The target is a PIN domain-containing protein from Xanthomonadales.

Target sequence: MSAQPPRIVLDSNVCLDLFAFQAPDLAPLLAALHSGAIEAVTDVECRAEWQRVLTYPQLKLDPAARERSLLDYDRWLRVLAHDADAQTVALPRCADPDDQKFLELALAANARWLLTRDHALLVLGRRTARAGLFEILTARAWVALRNLRGDTATPA

Starting minibinder, the first template: MSLREYIEEYRDDLEYQFELQREIFKRSGLSREEKRELARDFLREVAGDYGSERAIDIVFDAVMENPSELTFDSLLRIIEALEQ

A model of the two together, with the target as the first chain:
Amino acid sequence: MSAQPPRIVLDSNVCLDLFAFQAPDLAPLLAALHSGAIEAVTDVECRAEWQRVLTYPQLKLDPAARERSLLDYDRWLRVLAHDADAQTVALPRCADPDDQKFLELALAANARWLLTRDHALLVLGRRTARAGLFEILTARAWVALRNLRGDTATPA
Amino acid sequence: MSLREYIEEYRDDLEYQFELQREIFKRSGLSREEKRELARDFLREVAGDYGSERAIDIVFDAVMENPSELTFDSLLRIIEALEQ
């Protein structure tokens, strides 16, 4: 049995909650990453946004917390290279054009989930699910659904 | 975009997210406080910035009182009435 872990895309705000703020209610998500039960993926554009977000002064991250967050992200998210034309007509358009790259990454990676706090992405979840592509959830919803579904190797 | 225009543009999508949230509430062993945080997430992240803290409280209380009887249409009417 050559089971590969399902892939997950995390937007920058979920990465902040996970690595910079270490939100305790997301501990099951972090545990799933550490155990290899899921594989988090990123690409050059999404990683560039992460690096920029960590410099925002309103976050008030001290330099050590910023460095740890950069290291955690690079440790646990695998950078993928994918073609510039990975988008298909099946992808919905996000009202926030800065977020479209997360949809494109999730499609290119054949991810099962895109986790986000942004309503402009979340509102597209019906469309991506009906197209058979991926689910779009908050991180808290992902954790709650994982517990309910008794997440094992049999999601479909 | 106004609240009405947003709801008209995304009605089916918002209803999908509402039903997902309700399913989580019905099936999980979440505490009352955990359910409240999920409701807050729903109003802030799925419905955008149109929900107030008071609307969150009213929606949460309605869901907890009659979780199988609250409809998406009744939720929208509550939110619209509170934001006037």

Every structure and effect reported here rests on a computed prediction of the interface, not on measurement.

Step 1. Applied to the template, Y16D and D41E are predicted to strongly disfavor binding. Binder Tyr16 lies against target Gly125 and Arg126, while binder Asp41 grazes target Thr138 and Arg140. The variant cannot be placed reliably, so blaming the lost ring is only an inference. The template stays.

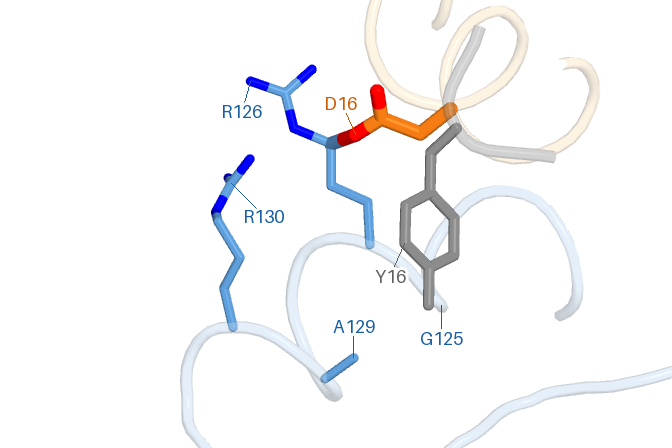
Y16D near target Gly125 and Arg126, with the old side chain gray, the new one orange and target residues blue. Only one of the repeated predictions is pictured each time, with dashes for its possible hydrogen bonds; the description keeps to bonds found in a majority of the models.

Step 2. Once Y6F, Q17N and E37R are made, the binder is expected to grip more tightly. Binder Phe6 settles against target His119 and Val123, and Asn17 keeps the hydrogen bond to the target's Leu122 backbone. Binder Arg37 forms a salt bridge with target Asp25, which may outweigh its closeness to the like-charged target Arg140. All three changes enter the template.

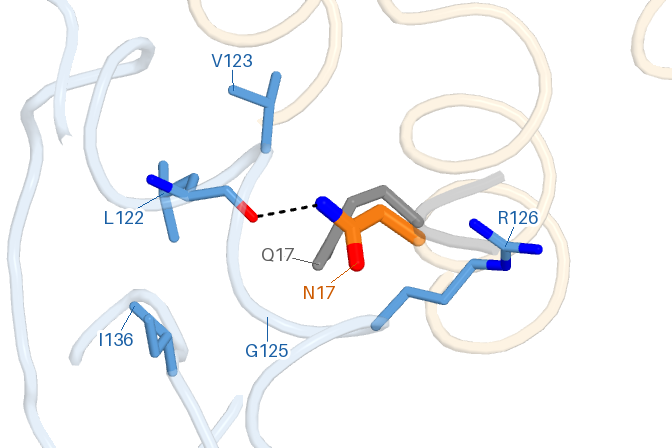
Q17N beside target Leu122 and Val123.

Step 3. Judged against the template, F6Y with E45P improves predicted binding. The restored Tyr6 only brushes target His119 and Val123. Binder position 45, in helix 2, shifts its contact from target Leu122 to His119, and removing a charge beside that leucine may help. Both changes are kept.

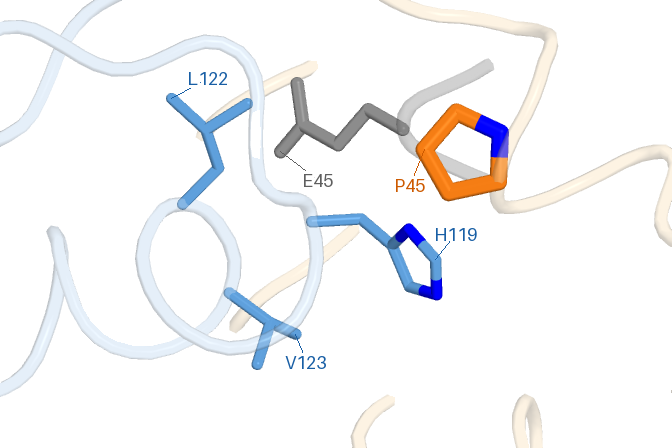
E45P near target His119, Leu122 and Val123.

Step 4. With N17Q and R37E, the modelled grip is worse. Either amide at binder position 17 bonds to the target's Leu122 backbone, and Glu37 even gains a salt bridge with target Arg140. The contacts do not explain the decline. Asn17 and Arg37 remain in the template.

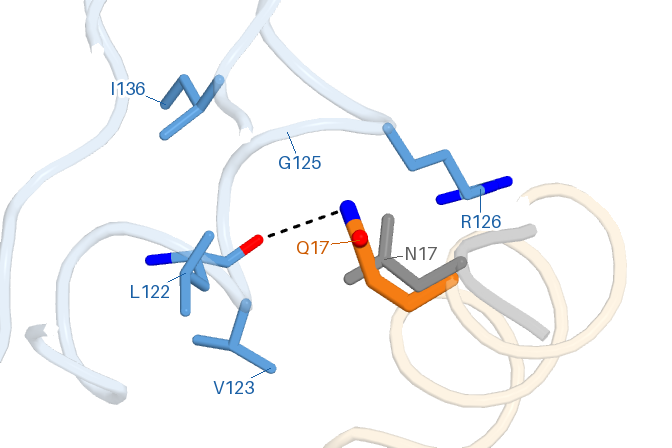
N17Q beside target Leu122 and Val123.

Step 5. Y6F with D12L leaves predicted affinity greatly diminished. Binder Leu12 still touches target Arg126 but cannot make the salt bridge that Asp12 does. Phe6 meets target His119 and Val123 as it does in the favorable step 2, so the missing charge is the likelier cause. Neither change is kept.

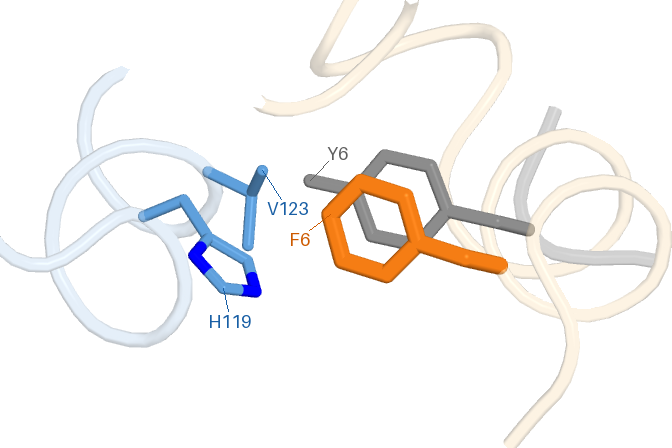
Y6F next to target His119 and Val123.

Step 6. Applied to the template, R27I and P45V are predicted to favor binding. In a binder loop, Arg27 reaches only target Leu148, whereas Ile27 also covers target Ala144 and Leu145. Val45 adds target Leu122 and Val123 to the proline's contact with target His119, and should suit a helix better. Both changes widen nonpolar contact, so either could be responsible, and both are carried forward.

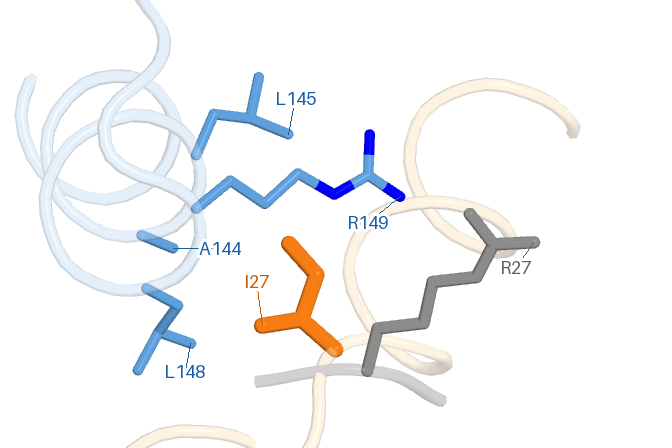
R27I near target Ala144, Leu145 and Leu148.

Step 7. Once Y16W and L30I are made, the binder is expected to hold the target more loosely. The larger ring stays on target Arg126 and trades target Gly125 for Ala129. Binder Ile30 meets target Ala144 just as the leucine does. These contacts offer no clear reason, and the template is unchanged.

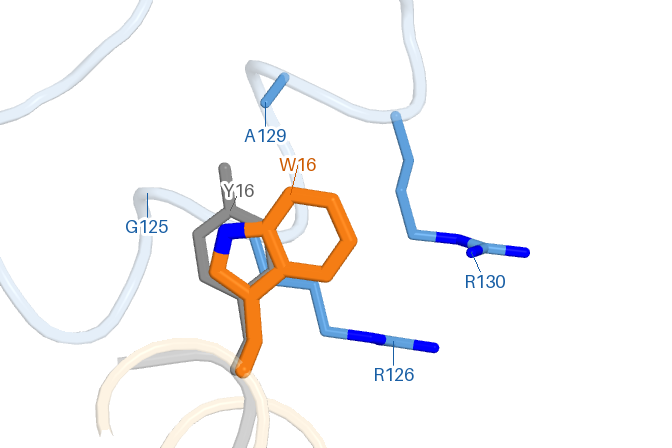
Y16W beside target Gly125, Arg126 and Ala129.

Step 8. Judged against the template, S28P with F42H gives much weaker computed binding. Neither original residue has a stable target contact, nor does Pro28. His42 reaches target Ala141, but binder Arg37 loses its hold on target Asp25 and Arg140. A stiffened loop or a more polar ring may disturb the binder's own fold. Both changes are dropped.

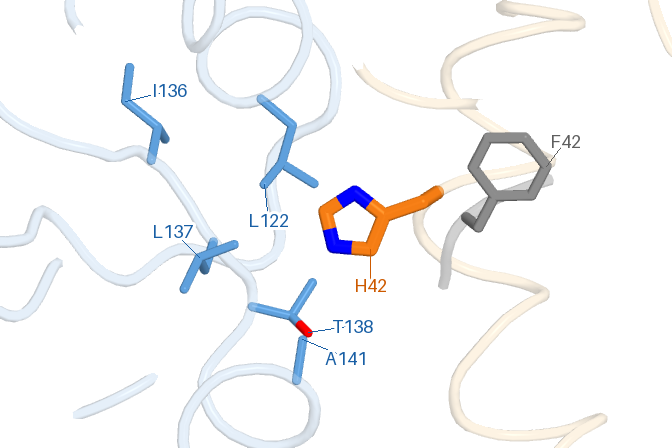
F42H near target Leu137, Thr138 and Ala141.

Step 9. With D12E and D49G, the modelled grip is better. Asp12 merely touches target Arg126 in this template, while the longer Glu12 forms a salt bridge with it. Binder Asp49 gives up its hydrogen bond to target His119, and the backbone of binder Gly48 takes over, perhaps because a second glycine lets the loop bend. The pair joins the template.

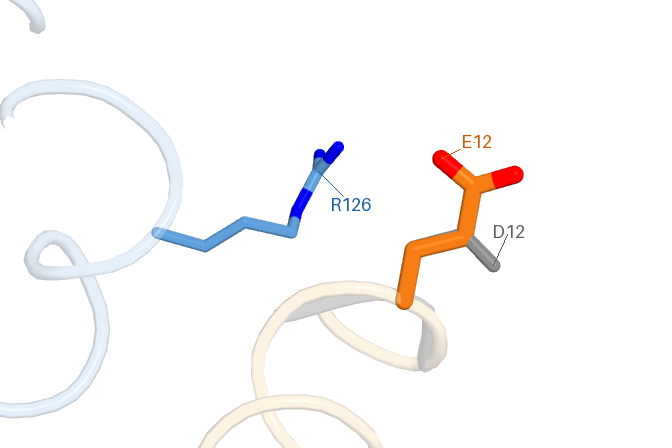
D12E next to target Arg126.

Step 10. Under Y16W and N17I, predicted affinity is about the same. Trp16 extends the ring's contact from target Arg126 to Gly125 and Ala129, while Ile17, like Asn17 in this template, only skims target Leu122 and Val123. Losses elsewhere, including binder Val45 against target Val123, may offset the gain. The template stays.

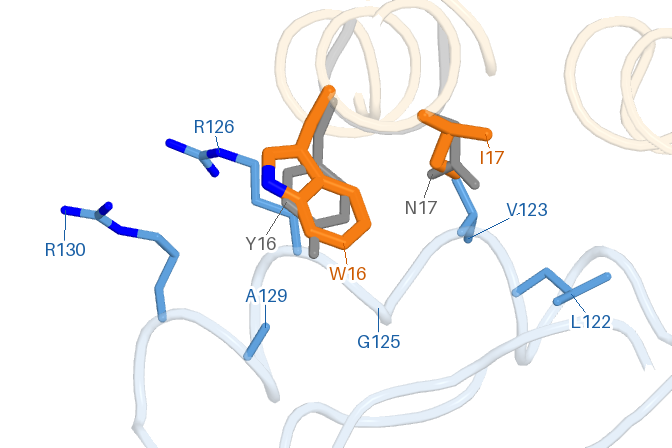
Y16W and N17I along target Leu122, Val123, Arg126 and Ala129.

Step 11. Applied to the template, Y16D and E23L are predicted to disfavor binding sharply. Asp16 stays on target Arg126 and pairs with target Arg130, but binder Asp13 loses its salt bridge to target Arg126. Leu23 gives up a faint contact with target Leu148. A new ion pair seems a poor substitute for the ring, though Y16D is not isolated. Neither change is adopted.

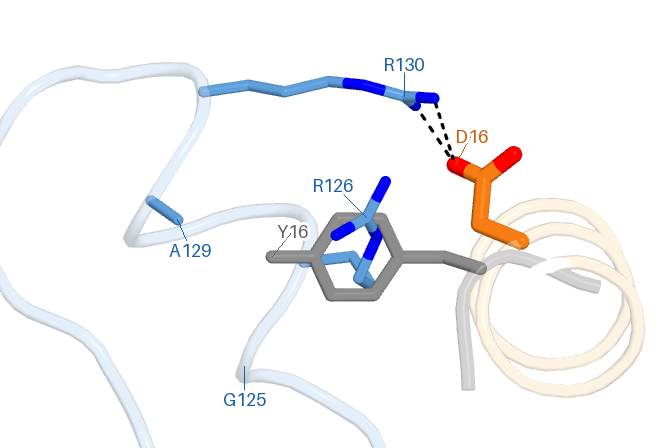
Y16D near target Arg126 and Arg130.

Step 12. Once Y16W, E23M and R77E are made, a looser grip is expected. Trp16 again spans target Gly125, Arg126 and Ala129, while binder Met23 and Glu77 make no lasting contact, and binder Leu30 leaves target Ala144. The broader ring again comes with no net gain, and the template stands.

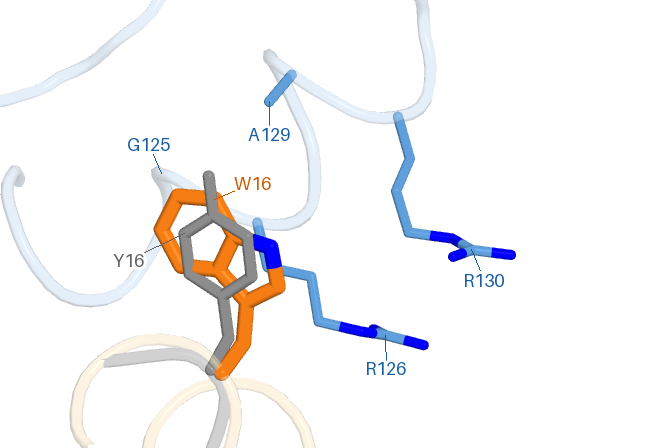
Y16W alongside target Gly125, Arg126 and Ala129.

Step 13. Judged against the template, L38Y with R44F greatly diminishes predicted binding. Tyr38 keeps target Arg140 but moves from target Ala141 to Ala144, which binder Leu30 now loses. Phe44 leans on target His119 more than the arginine does. Tyrosine may be too bulky for the leucine's niche. Both changes are discarded.

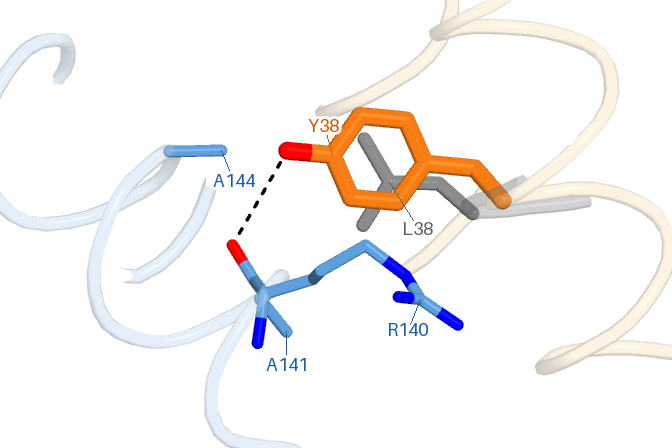
L38Y near target Arg140, Ala141 and Ala144.

Step 14. With E12W and G49N, the modelled grip is far worse. Trp12 rests on target Arg126 without a salt bridge. Asn49 hydrogen bonds to target His119, while the backbone bond from binder Gly48 disappears. Both polar interactions gained in step 9 are undone, which plausibly explains the drop. The template keeps Glu12 and Gly49.

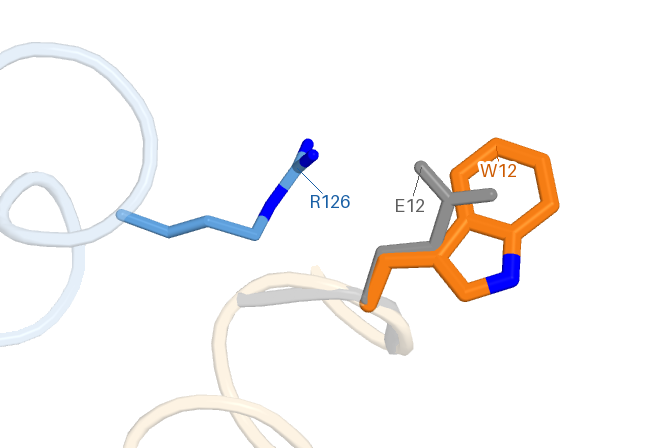
E12W next to target Arg126.

Step 15. Y10M with G49A puts predicted affinity far below the template's. Binder Tyr10 spans target Val123 and Arg127, but Met10 reaches only the valine. Ala49 loses the glycine's light touch on target His119, and binder Leu30, Leu38 and Asp41 each shed a contact. Despite new hydrogen bonds elsewhere, the binder may sit less snugly. Neither change is kept.

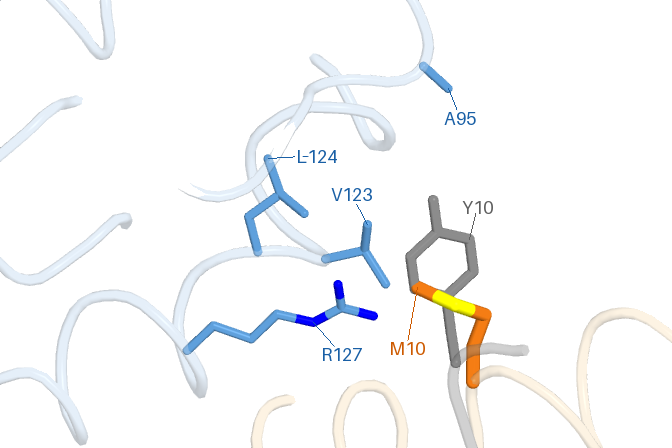
Y10M near target Val123 and Arg127.

Step 16. Applied to the template, E12K and D13E are predicted to disfavor binding. Glu13 preserves the salt bridges of Asp13 to target Arg126 and Arg127, but Lys12 puts a positive charge beside target Arg126. Turning attraction into repulsion is the probable cost. The template is unchanged.

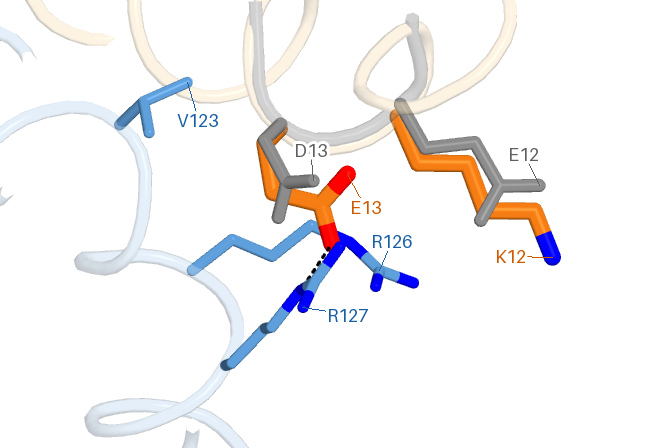
E12K and D13E beside target Val123, Arg126 and Arg127.

Step 17. Once Y16R, L38Q and D41R are made, a far looser grip is expected, and no dependable bound arrangement emerges. In the template, Tyr16 lies on target Arg126, Leu38 on target Arg140 and Ala141, and Asp41 pairs with target Arg140. The new arginines would face like charges, and glutamine would make a nonpolar contact polar. All three are dropped.

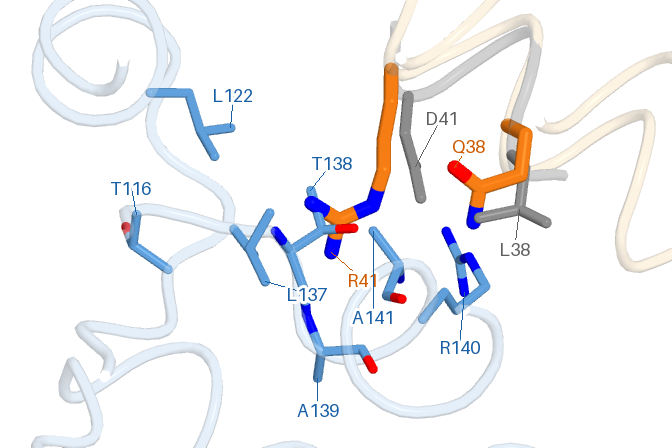
L38Q and D41R, laid onto the template's pose, near target Thr138, Arg140 and Ala141.

Step 18. Judged against the template, Y16I with L20M gives much poorer computed binding. Binder Tyr16 and Leu20 normally meet target Arg126 and Leu145, respectively. The variant's placement is too uncertain to read contacts from, though the result fits the other losses of a ring at binder position 16. The template stays.

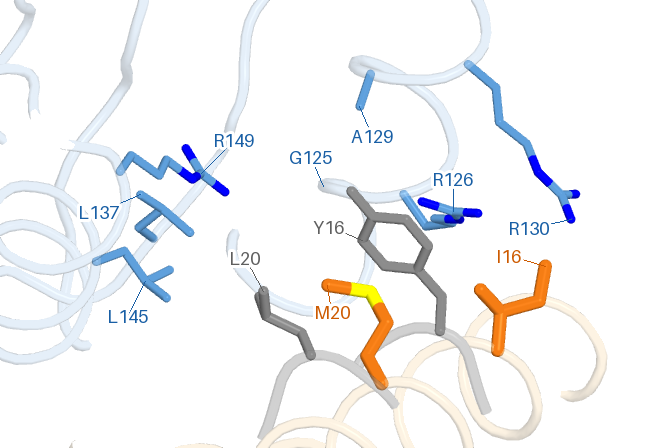
Y16I and L20M near target Arg126 and Leu145.

Step 19. With L14V and R37G, the modelled grip is far worse. The shorter Val14 hardly reaches target Val123, which Leu14 covers. Gly37 makes a backbone hydrogen bond to target Arg140 but forfeits the salt bridge with target Asp25, and may loosen helix 2. Either truncation could be responsible, and neither is kept.

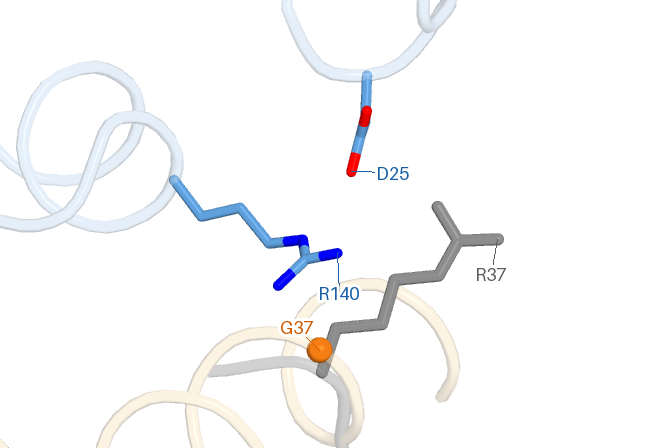
R37G near target Asp25 and Arg140.

The best design is the template from step 9, differing from the start by D12E, Q17N, R27I, E37R, E45V and D49G. It is predicted to bind far better than the start, with a confidently modelled interface.

Final sequence: MSLREYIEEYREDLEYNFELQREIFKISGLSREEKRRLARDFLRVVAGGYGSERAIDIVFDAVMENPSELTFDSLLRIIEALEQ

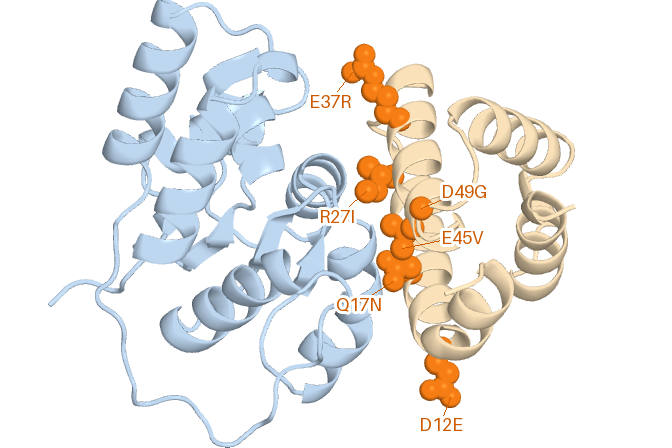
The final complex, with the target pale blue, the binder pale orange and side chains that differ from the start as orange spheres.

The predictions favor acidic residues at binder positions 12 and 13 facing target Arg126 and Arg127, flanked by aromatic Tyr10 and Tyr16 on the binder. They also favor binder Asp41 opposite target Arg140, and binder Arg37 within reach of target Asp25. Two nonpolar patches suit medium-sized aliphatic side chains: binder Leu14 and Val45 around target Val123, and binder Leu20, Ile24, Ile27, Leu30 and Leu38 along target Ala141, Ala144, Leu145 and Leu148. Glycine at binder position 49 appears to let the neighboring backbone bond to target His119.

Because the changes come in groups, these individual preferences remain inferences. On the binder, the predictions argue against losing the acid at 12, removing the rings at 10 or 16, introducing positive charge at 12, 16 or 41, shortening 14 or 37, placing a bulky or polar residue at 38, and replacing Gly49.